# A minibinder interface on a *Limnospira indica* acyltransferase

A phenylalanine on a β-strand, with aliphatic side chains and arginines nearby, marks the site examined here on acyl-(acyl-carrier-protein)--UDP-N-acetylglucosamine O-acyltransferase from *Limnospira indica*. Every structure and binding outcome below is a computational prediction, not a measurement.

Target sequence: MKVGDRVIIANGALLAGYAQVGDRAFISGNCLIHQFTRVGRLAMMSGGCAIQKDVPPFCITRSLSTNTVMGLNVVGLRRSGFNEGQRRELQQAFKILYRSNLNISQALEKLESEFTSELVRELCEFIRTSERGLCKFIK

Starting binder, 78 residues: DRRELTAIVYLKNGNTLVFHITEDENGRASVRVSAYPNADDRPRVRHFERPVAGLRLDDEKLMDFIWSVADEFDDLFQ

This is the structural model for those sequences.
């Protein structure tokens, strides 16, 4: 189990063996993280969530859900010094990943062709290395 | 009775902050932060109160609050 810098874990959260939590992620109360599952940097698990799929960096899960993200962790991004351009770039990347009817290979291709920033490169590397697959998006 | 929250902030090099937050019926929080520097078993403790109405019902407010407090106590490791 690896827990990054400035990770917050609230009471009742359970992390199984070999779980990985990226820097500045926030794990709300009563969350369950399955073994070998990753929570990306600056991701937020909302209260009462369970995951068996990876949570991408910068994303927030839907409360009381399983394997579901609902968007970006806007509060966490702002507090970490991400400027408006960076946040807009991540929103565009999120849209390509989850709201463009692309499969993962197509999404990676588009992200790599449209963005050169370290933030999007980090997102792409996270996706490429996912062994369990990513959480789905439901608005 | 939903008056108490515990959270751990993990930092690099084994440093941690342990938050113990109690919220009264009027929405004010009593917060105790214990900072554990790496290789030191003696915490440096601060206690304060903040108005934090709705803290337990809004995870984003909780995250924002904890990080705000953590930013104020970065010097506890100096």
């Amino acid at each position: 189990m690896k827990v990054g810098d400035r990770v917050i874990i609230a009471n009742g959260a359970l992390l199984a063996g070999y779980a990985q939590v990226g820097d500045r992620a926030f794990i709300s109360g009563n969350c369950l993280i399955h073994q070998f599952t990753r929570v990306g940097r600056l991701a937020m698990m909302s209260g009462g969530c369970a995951i068996q799929k990876d949570v991408p960096p910068f994303c927030i899960t839907r409360s009381l859900s399983t394997n579901t993200v609902m968007g970006l962790n806007v509060v966490g991004l702002r507090r970490s010094g991400f400027n408006e351009g960076q946040r807009r770039e991540l929103q565009q990347a999120f849209k390509i990943l989850y709201r463009s009817n692309l499969n993962i290979s197509q999404a990676l291709e588009k992200l790599e062709s449209e963005f050169t920033s370290e933030l999007v490169r980090e997102l792409c590397e996270f996706i490429r290395t996912s062994e369990r697959g990513l959480c789905k998006f439901i608005k | 009775d939903r008056r108490e929250l515990t959270a751990i902030v993990y930092l690099k090099n084994g440093n941690t902050l342990v938050f113990h937050i109690t919220e009264d019926e009027n929405g004010r929080a009593s917060v105790r932060v214990s900072a554990y520097p790496n290789a030191d078993d003696r915490p440096r403790v601060r206690h304060f109160e903040r108005p934090v109405a709705g803290l337990r019902l809004d995870d984003e407010k909780l995250m924002d609050f904890i990080w705000s407090v953590a930013d104020e106590f970065d010097d506890l490791f100096q």

The binder's first strand pairs with the target through backbone hydrogen bonds, along the stretch from target Asp5 to Asn11. The binder's first helix covers the phenylalanine, target Phe26, together with target Ile8, Met44 and Val75, and reaches target Arg6, Arg24 and Arg79. Each round makes one mutation in the running best, and only a mutation that improves on it is carried forward.

## The end of the helix and the paired strand

Round 1 introduces E72K at a binder helix position with no lasting target contact. Computed binding is essentially unchanged, and the starting design remains the running best. The lysine also stays clear of the target, which probably explains why the charge reversal is tolerated.

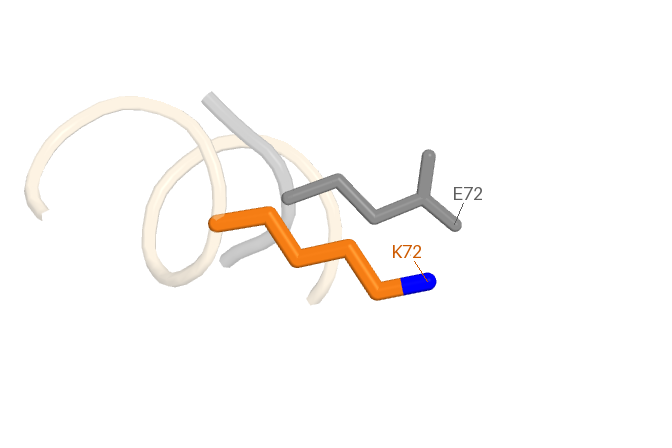
E72K, with the old binder overlaid on the new pose, the old side chain gray and the new one orange; target residues, blue in close-ups, are too distant to appear. In every panel, a dashed line is a polar contact in that particular model; some don't hold up in repeat predictions, and the text doesn't count them.

Round 2 tests D74Y, replacing a helix aspartate that forms a salt bridge with target Arg6. The variant is predicted to bind more weakly. No reliable pose emerges, so the tyrosine's contacts are unknown, but losing the negative charge beside the arginine is a plausible cause.

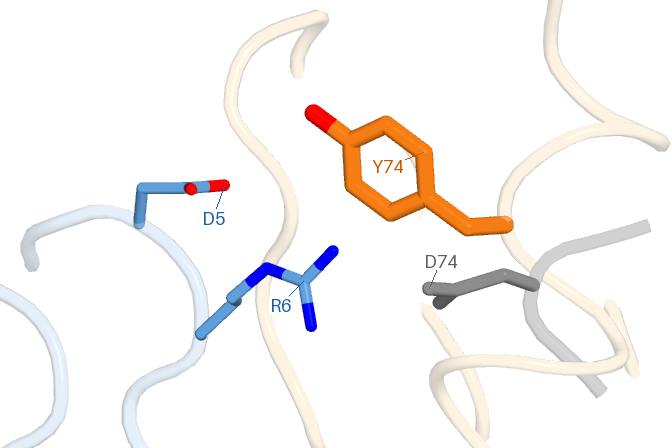
D74Y, shown with target Asp5 and Arg6.

Round 3 makes I8T in the binder strand, where the isoleucine's backbone hydrogen-bonds to that of target Ile9. Computed binding goes up, and I8T joins the running best. Threonine keeps the same pairing, so the contacts do not explain the gain. It may help that threonine retains a strand-favoring β-branch while presenting less hydrophobic surface.

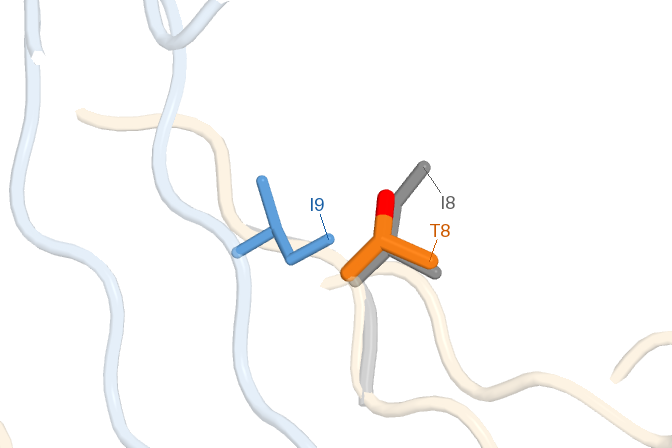
I8T beside target Ile9.

In round 4, Y10F removes the hydroxyl from a binder tyrosine that rests against target Val3 and Ile9 and pairs with the backbone of target Arg6 and Val7. The variant is predicted to bind about as well and is not retained. Phenylalanine preserves these contacts, suggesting that the hydroxyl adds little.

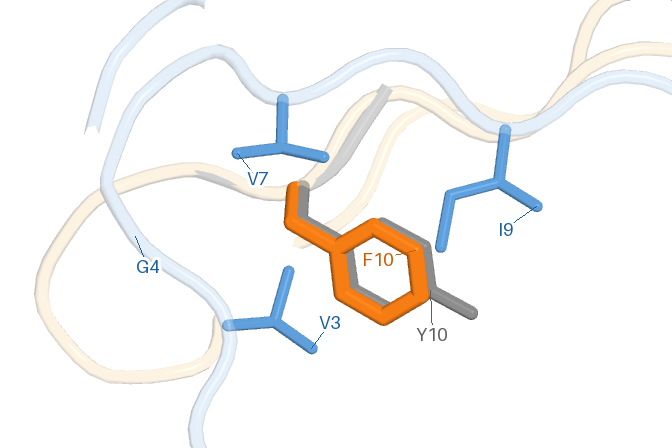
Y10F with target Val3, Gly4, Val7 and Ile9.

## The middle of the helix

Round 5 applies W67D to a binder tryptophan that, in the running best, lies against target Arg6, Ile8, Arg24 and Arg79. Computed binding holds roughly level, and the tryptophan stays. The aspartate forms salt bridges with those arginines, and binder Glu60 pairs with target Arg78, while binder Ala7, Val9 and Leu11 lose some packing. Charge attraction appears to offset the lost nonpolar contact.

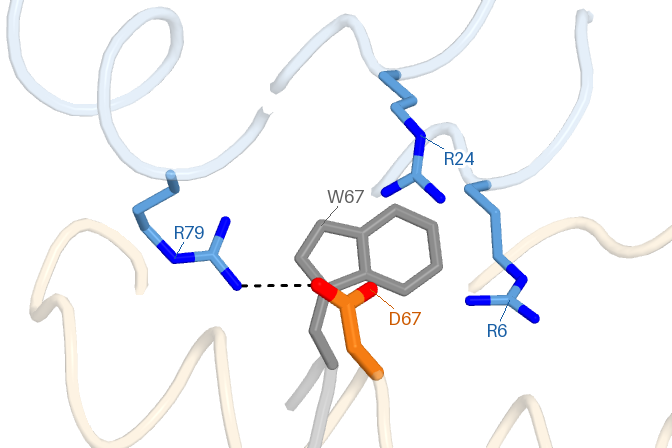
W67D among target Arg6, Arg24 and Arg79, with the old binder overlaid on the new pose.

Round 6 introduces M63Y, where the binder methionine touches target Phe26, Met44, Asn73, Val75 and Gly76. The result is a large predicted gain, and the running best becomes I8T/M63Y. Tyrosine keeps these partners except Asn73, adds target Ile8 and hydrogen-bonds to the backbone of target Arg24. Binder Asp71 gains a salt bridge to that arginine, although binder Asp59 and Trp67 give up some packing. The ring likely fills this hydrophobic patch better, with its hydroxyl fixing it in place.

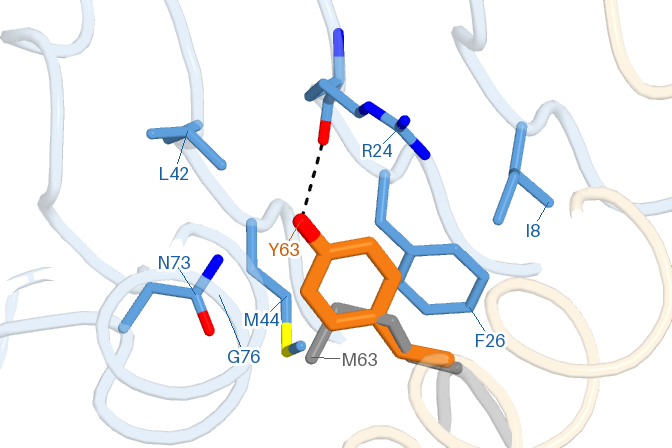
M63Y surrounded by target Ile8, Arg24, Phe26, Leu42, Met44, Asn73 and Gly76.

## The loops and the strand

Round 7 makes D41A in a binder loop that has no persistent contact with the target at this position. Predicted binding is about the same, and the mutation is set aside. Alanine is equally uninvolved, as expected for a position away from the interface.

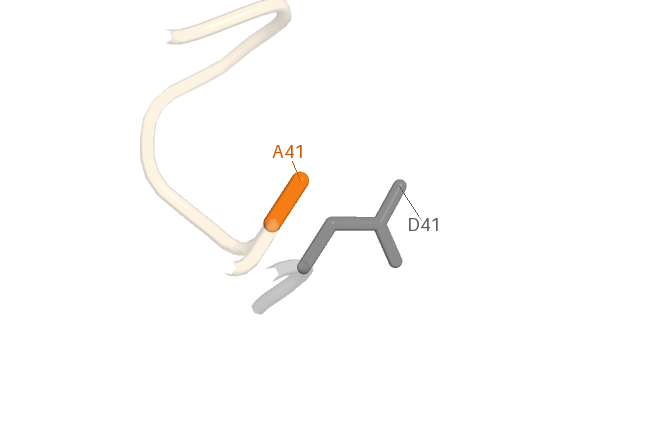
D41A, with no target residue near enough to draw.

In round 8, D58E lengthens another loop aspartate without a stable target partner, just before the binder helix. Computed binding goes down sharply. The glutamate only grazes target Ser28, Met44 and Gly47. Binder Glu60 loses contact with target Ile60, binder Asp64 with target Val75, and binder Asp71 with target Arg24. Aspartate often caps the start of a helix, so the longer side chain may disturb how this helix is seated.

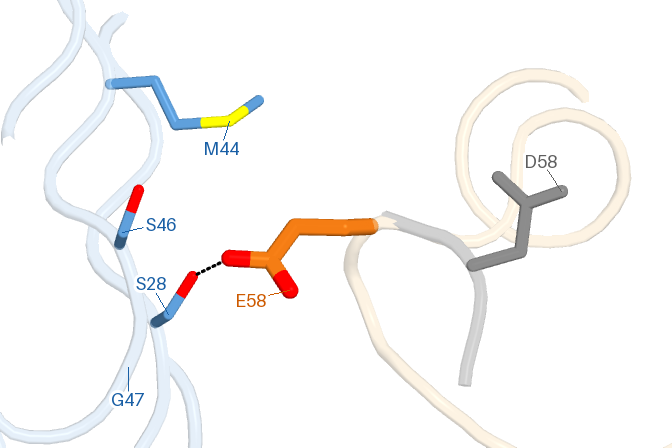
D58E near target Ser28, Met44, Ser46 and Gly47, with the old binder overlaid on the new pose.

Round 9 tests V9F at a strand valine that sits against target Arg6 and Ile8. The variant is predicted to bind much worse. Phenylalanine reaches the same partners, but binder Tyr63 loses its hydrogen bond to target Arg24, and binder Asp59 and Trp67 change partners. The larger ring probably crowds the helix out of its preferred position.

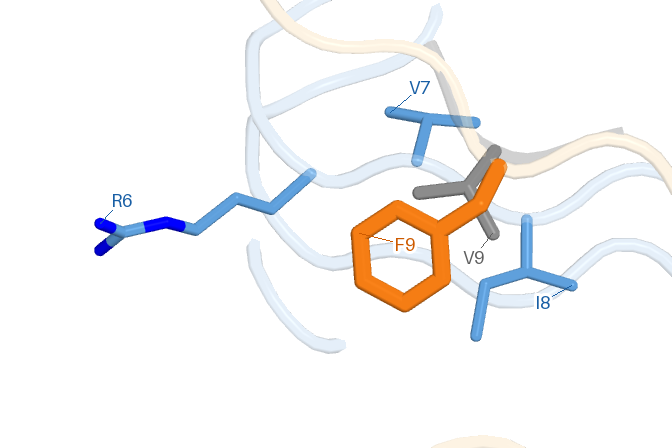
V9F against target Arg6, Val7 and Ile8.

Round 10 places K12Q in the loop after the strand, where the binder lysine touches target Asp5 and hydrogen-bonds to it through the backbone. A large predicted loss follows. Glutamine keeps both interactions, while binder Trp67 leaves target Leu42 and binder Asp71 trades target Arg24 for Arg79. A positive charge near target Asp5 may matter, although the lysine shows no salt bridge and the local contacts leave the loss unexplained.

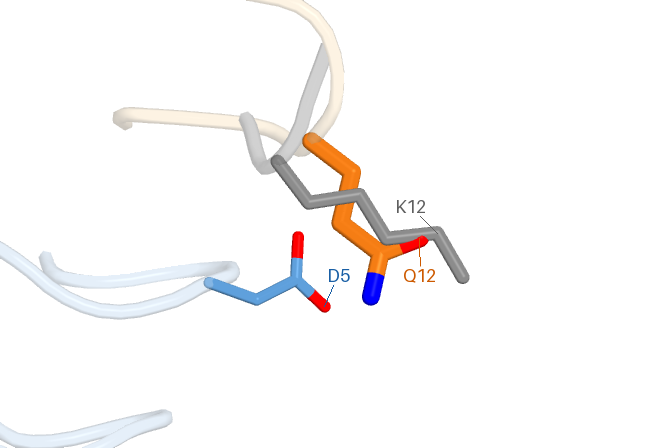
K12Q next to target Asp5.

## The hydrophobic patch and its arginine rim

Round 11 makes Y63V, replacing the binder tyrosine that contacts target Ile8, Phe26, Met44, Val75 and Gly76 and bonds to the backbone of target Arg24. Computed binding goes down steeply. Valine touches target Ile8, Phe26 and Arg79, and binder Ala7 and Asp59 lose contacts. It seems too short to span the patch, and its side chain cannot hydrogen-bond.

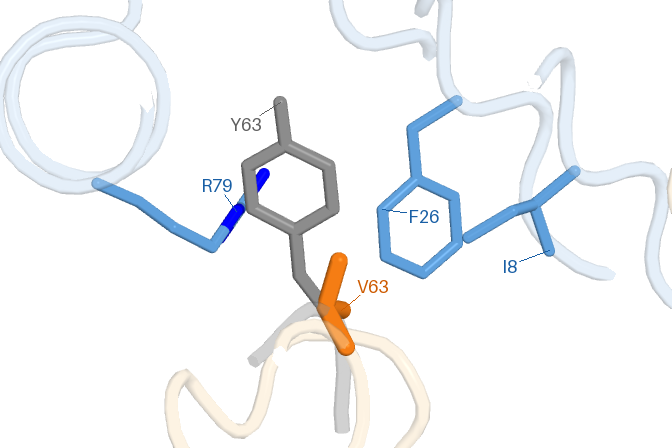
Y63V with target Ile8, Phe26 and Arg79, the old binder overlaid on the new pose.

Round 12 exchanges the same tyrosine, with the same contacts, through Y63K. This variant is predicted to bind far more weakly than the running best. Lysine retains only target Phe26, and binder Ala7 and Asp59 again lose contacts. Length alone appears insufficient, since a flexible, charged chain is a poor match for a largely nonpolar surface.

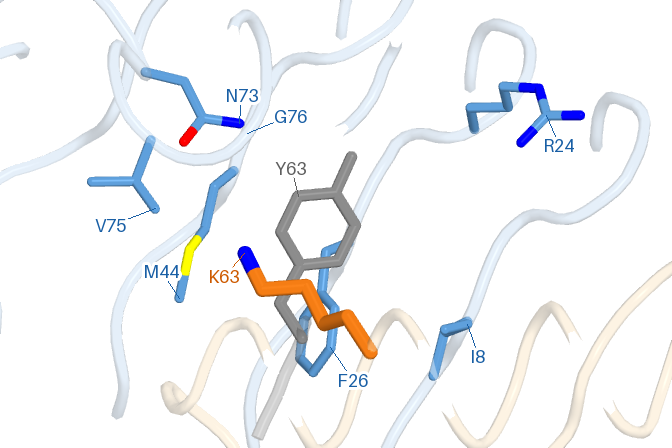
Y63K amid target Ile8, Arg24, Phe26, Met44, Asn73, Val75 and Gly76.

In round 13, D64S alters a helix aspartate that leans on target Val75 and forms a salt bridge with target Arg79. The outcome is a predicted loss. Serine only brushes those residues, and the bridge from binder Asp71 to target Arg24 disappears. Either the shorter reach or the missing charge could be responsible.

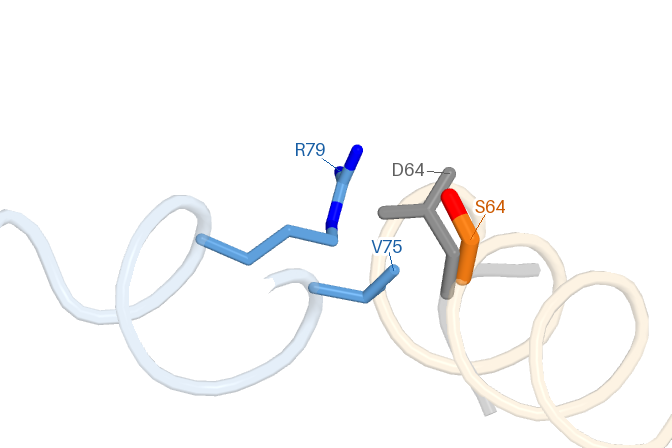
D64S beside target Val75 and Arg79.

Round 14 introduces W67M, with the binder tryptophan now resting on target Arg24, Leu42 and Arg79. Computed binding goes down. Methionine contacts target Ile8 and Arg79, while binder Tyr63 and Asp71 lose their polar links to target Arg24. Tryptophan and aspartate both engage that arginine and methionine does not, which may explain the difference, although aspartate was tested before M63Y.

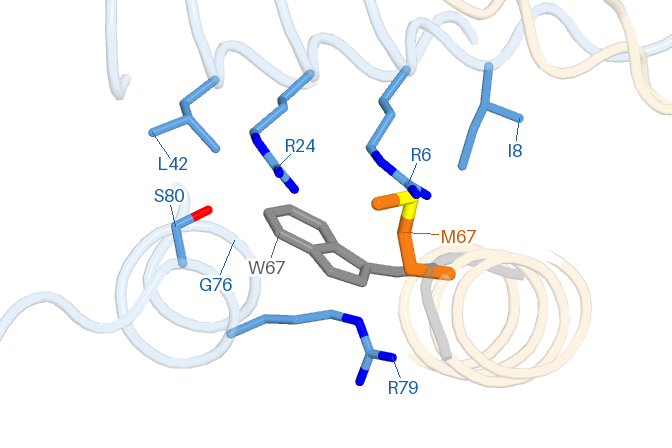
W67M with target Arg6, Ile8, Arg24, Leu42, Gly76, Arg79 and Ser80.

Round 15 tests D64N at the binder aspartate that meets target Val75 and Arg79. The variant is predicted to bind worse. Asparagine makes only marginal contact with either, and binder Asp71 shifts from target Arg24 to Arg79. Because asparagine is close to aspartate in size, the missing charge is the likeliest common cause for this loss and that of D64S.

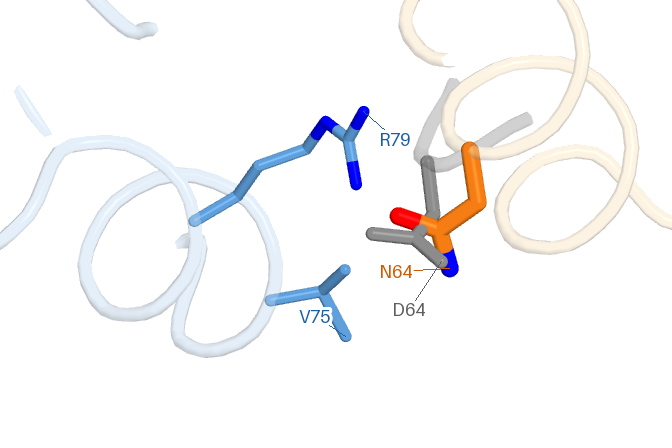
D64N near target Val75 and Arg79.

## The flanks of the helix and the start of the strand

Round 16 makes D59N at the start of the binder helix, where the aspartate touches target Phe26 and hydrogen-bonds to target Ser28 and the backbone of target Gly47. The predicted loss is large. Asparagine keeps the Ser28 bond and meets target Met44, but gives up Phe26 and Gly47. A carboxylate accepts hydrogen bonds at both oxygens, so an amide may be unable to sustain the same arrangement.

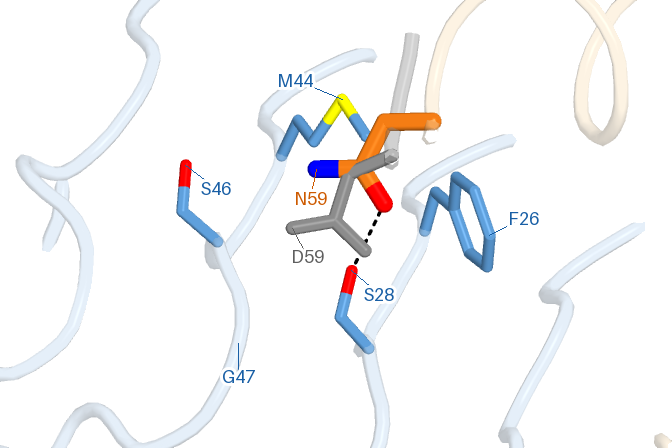
D59N with target Phe26, Ser28, Met44, Ser46 and Gly47.

In round 17, L5N replaces a strand leucine that makes no consistent target contact. Computed binding goes down markedly. Asparagine makes none either, yet binder Asp59 loses target Phe26 and Ser28, and binder Glu60 loses target Ile60. The effect looks indirect, perhaps because leucine supports the binder's own fold and asparagine is a poor strand former.

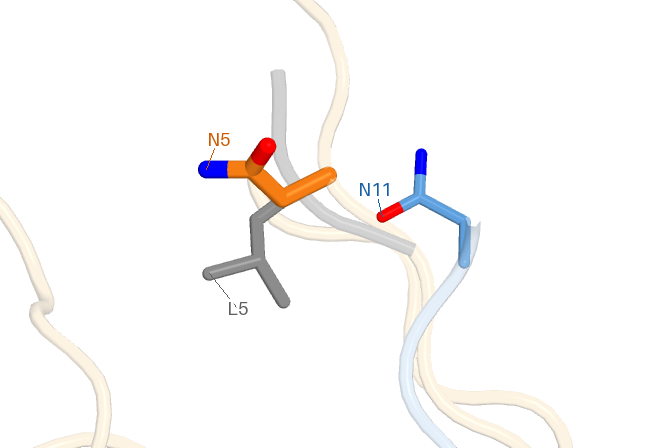
L5N, shown with target Asn11.

Round 18 applies D71Y to the helix aspartate that forms salt bridges with target Arg6 and Arg24. The variant is predicted to bind much more weakly. Tyrosine merely skims Arg6, and binder Trp67 loses target Leu42. As with D74Y, a neutral ring seems a poor substitute for an acid facing these arginines.

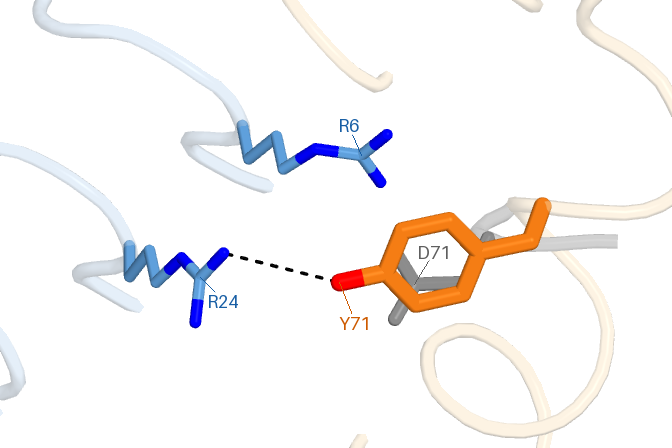
D71Y alongside target Arg6 and Arg24.

Round 19 introduces A7L, where the binder strand's alanine sits against target Ala10. Computed binding goes down by a wide margin. Leucine keeps that contact and adds target Ile8, but binder Asp59 loses its hold on target Phe26, Ser28 and Gly47. As with V9F, extra bulk on this face of the strand probably displaces the helix.

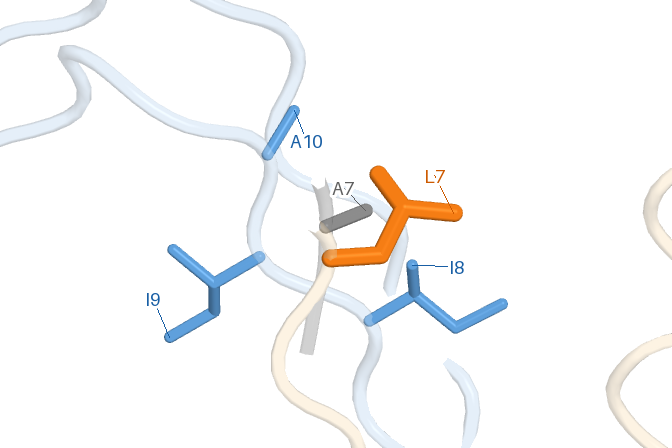
A7L against target Ile8, Ile9 and Ala10.

## The interface as a whole

The best design overall is I8T/M63Y. It is predicted to bind far more tightly than the starting design, and its interface is modelled with confidence.

Final sequence: DRRELTATVYLKNGNTLVFHITEDENGRASVRVSAYPNADDRPRVRHFERPVAGLRLDDEKLYDFIWSVADEFDDLFQ

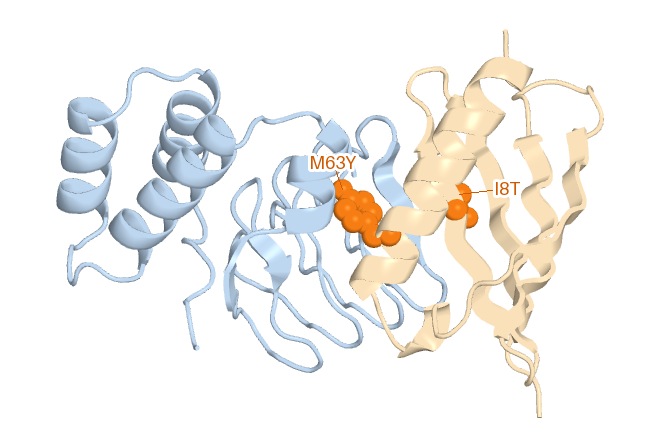
The final complex, with the target pale blue, the binder pale orange and the side chains changed by I8T/M63Y as orange spheres.

The predictions favor a binder that pairs a strand with the target's backbone and lays a helix over target Phe26. At binder position 63, tyrosine is the best of the residues tried, combining broad nonpolar contact with a hydrogen bond to the backbone of target Arg24. Methionine, valine and lysine all fall far behind.

Around this anchor, the predictions favor acids: binder Asp59 at target Ser28 and Gly47, binder Asp64 at target Arg79, binder Asp71 at target Arg6 and Arg24, and binder Asp74 at target Arg6. Every neutral replacement tried at these positions lowers computed binding. Binder position 67 suits tryptophan better than methionine and, at least with binder Met63 present, also tolerates aspartate.

On the binder strand, they favor compact side chains at positions 7 and 9, threonine over isoleucine at 8, and either tyrosine or phenylalanine at 10, followed by lysine over glutamine at 12. The changes to avoid are added bulk at 7 or 9, removal of the interface acids, and L5N or D58E. A lack of target contact does not make a binder position free to vary: E72K and D41A leave computed binding about level, whereas L5N and D58E bring large predicted losses.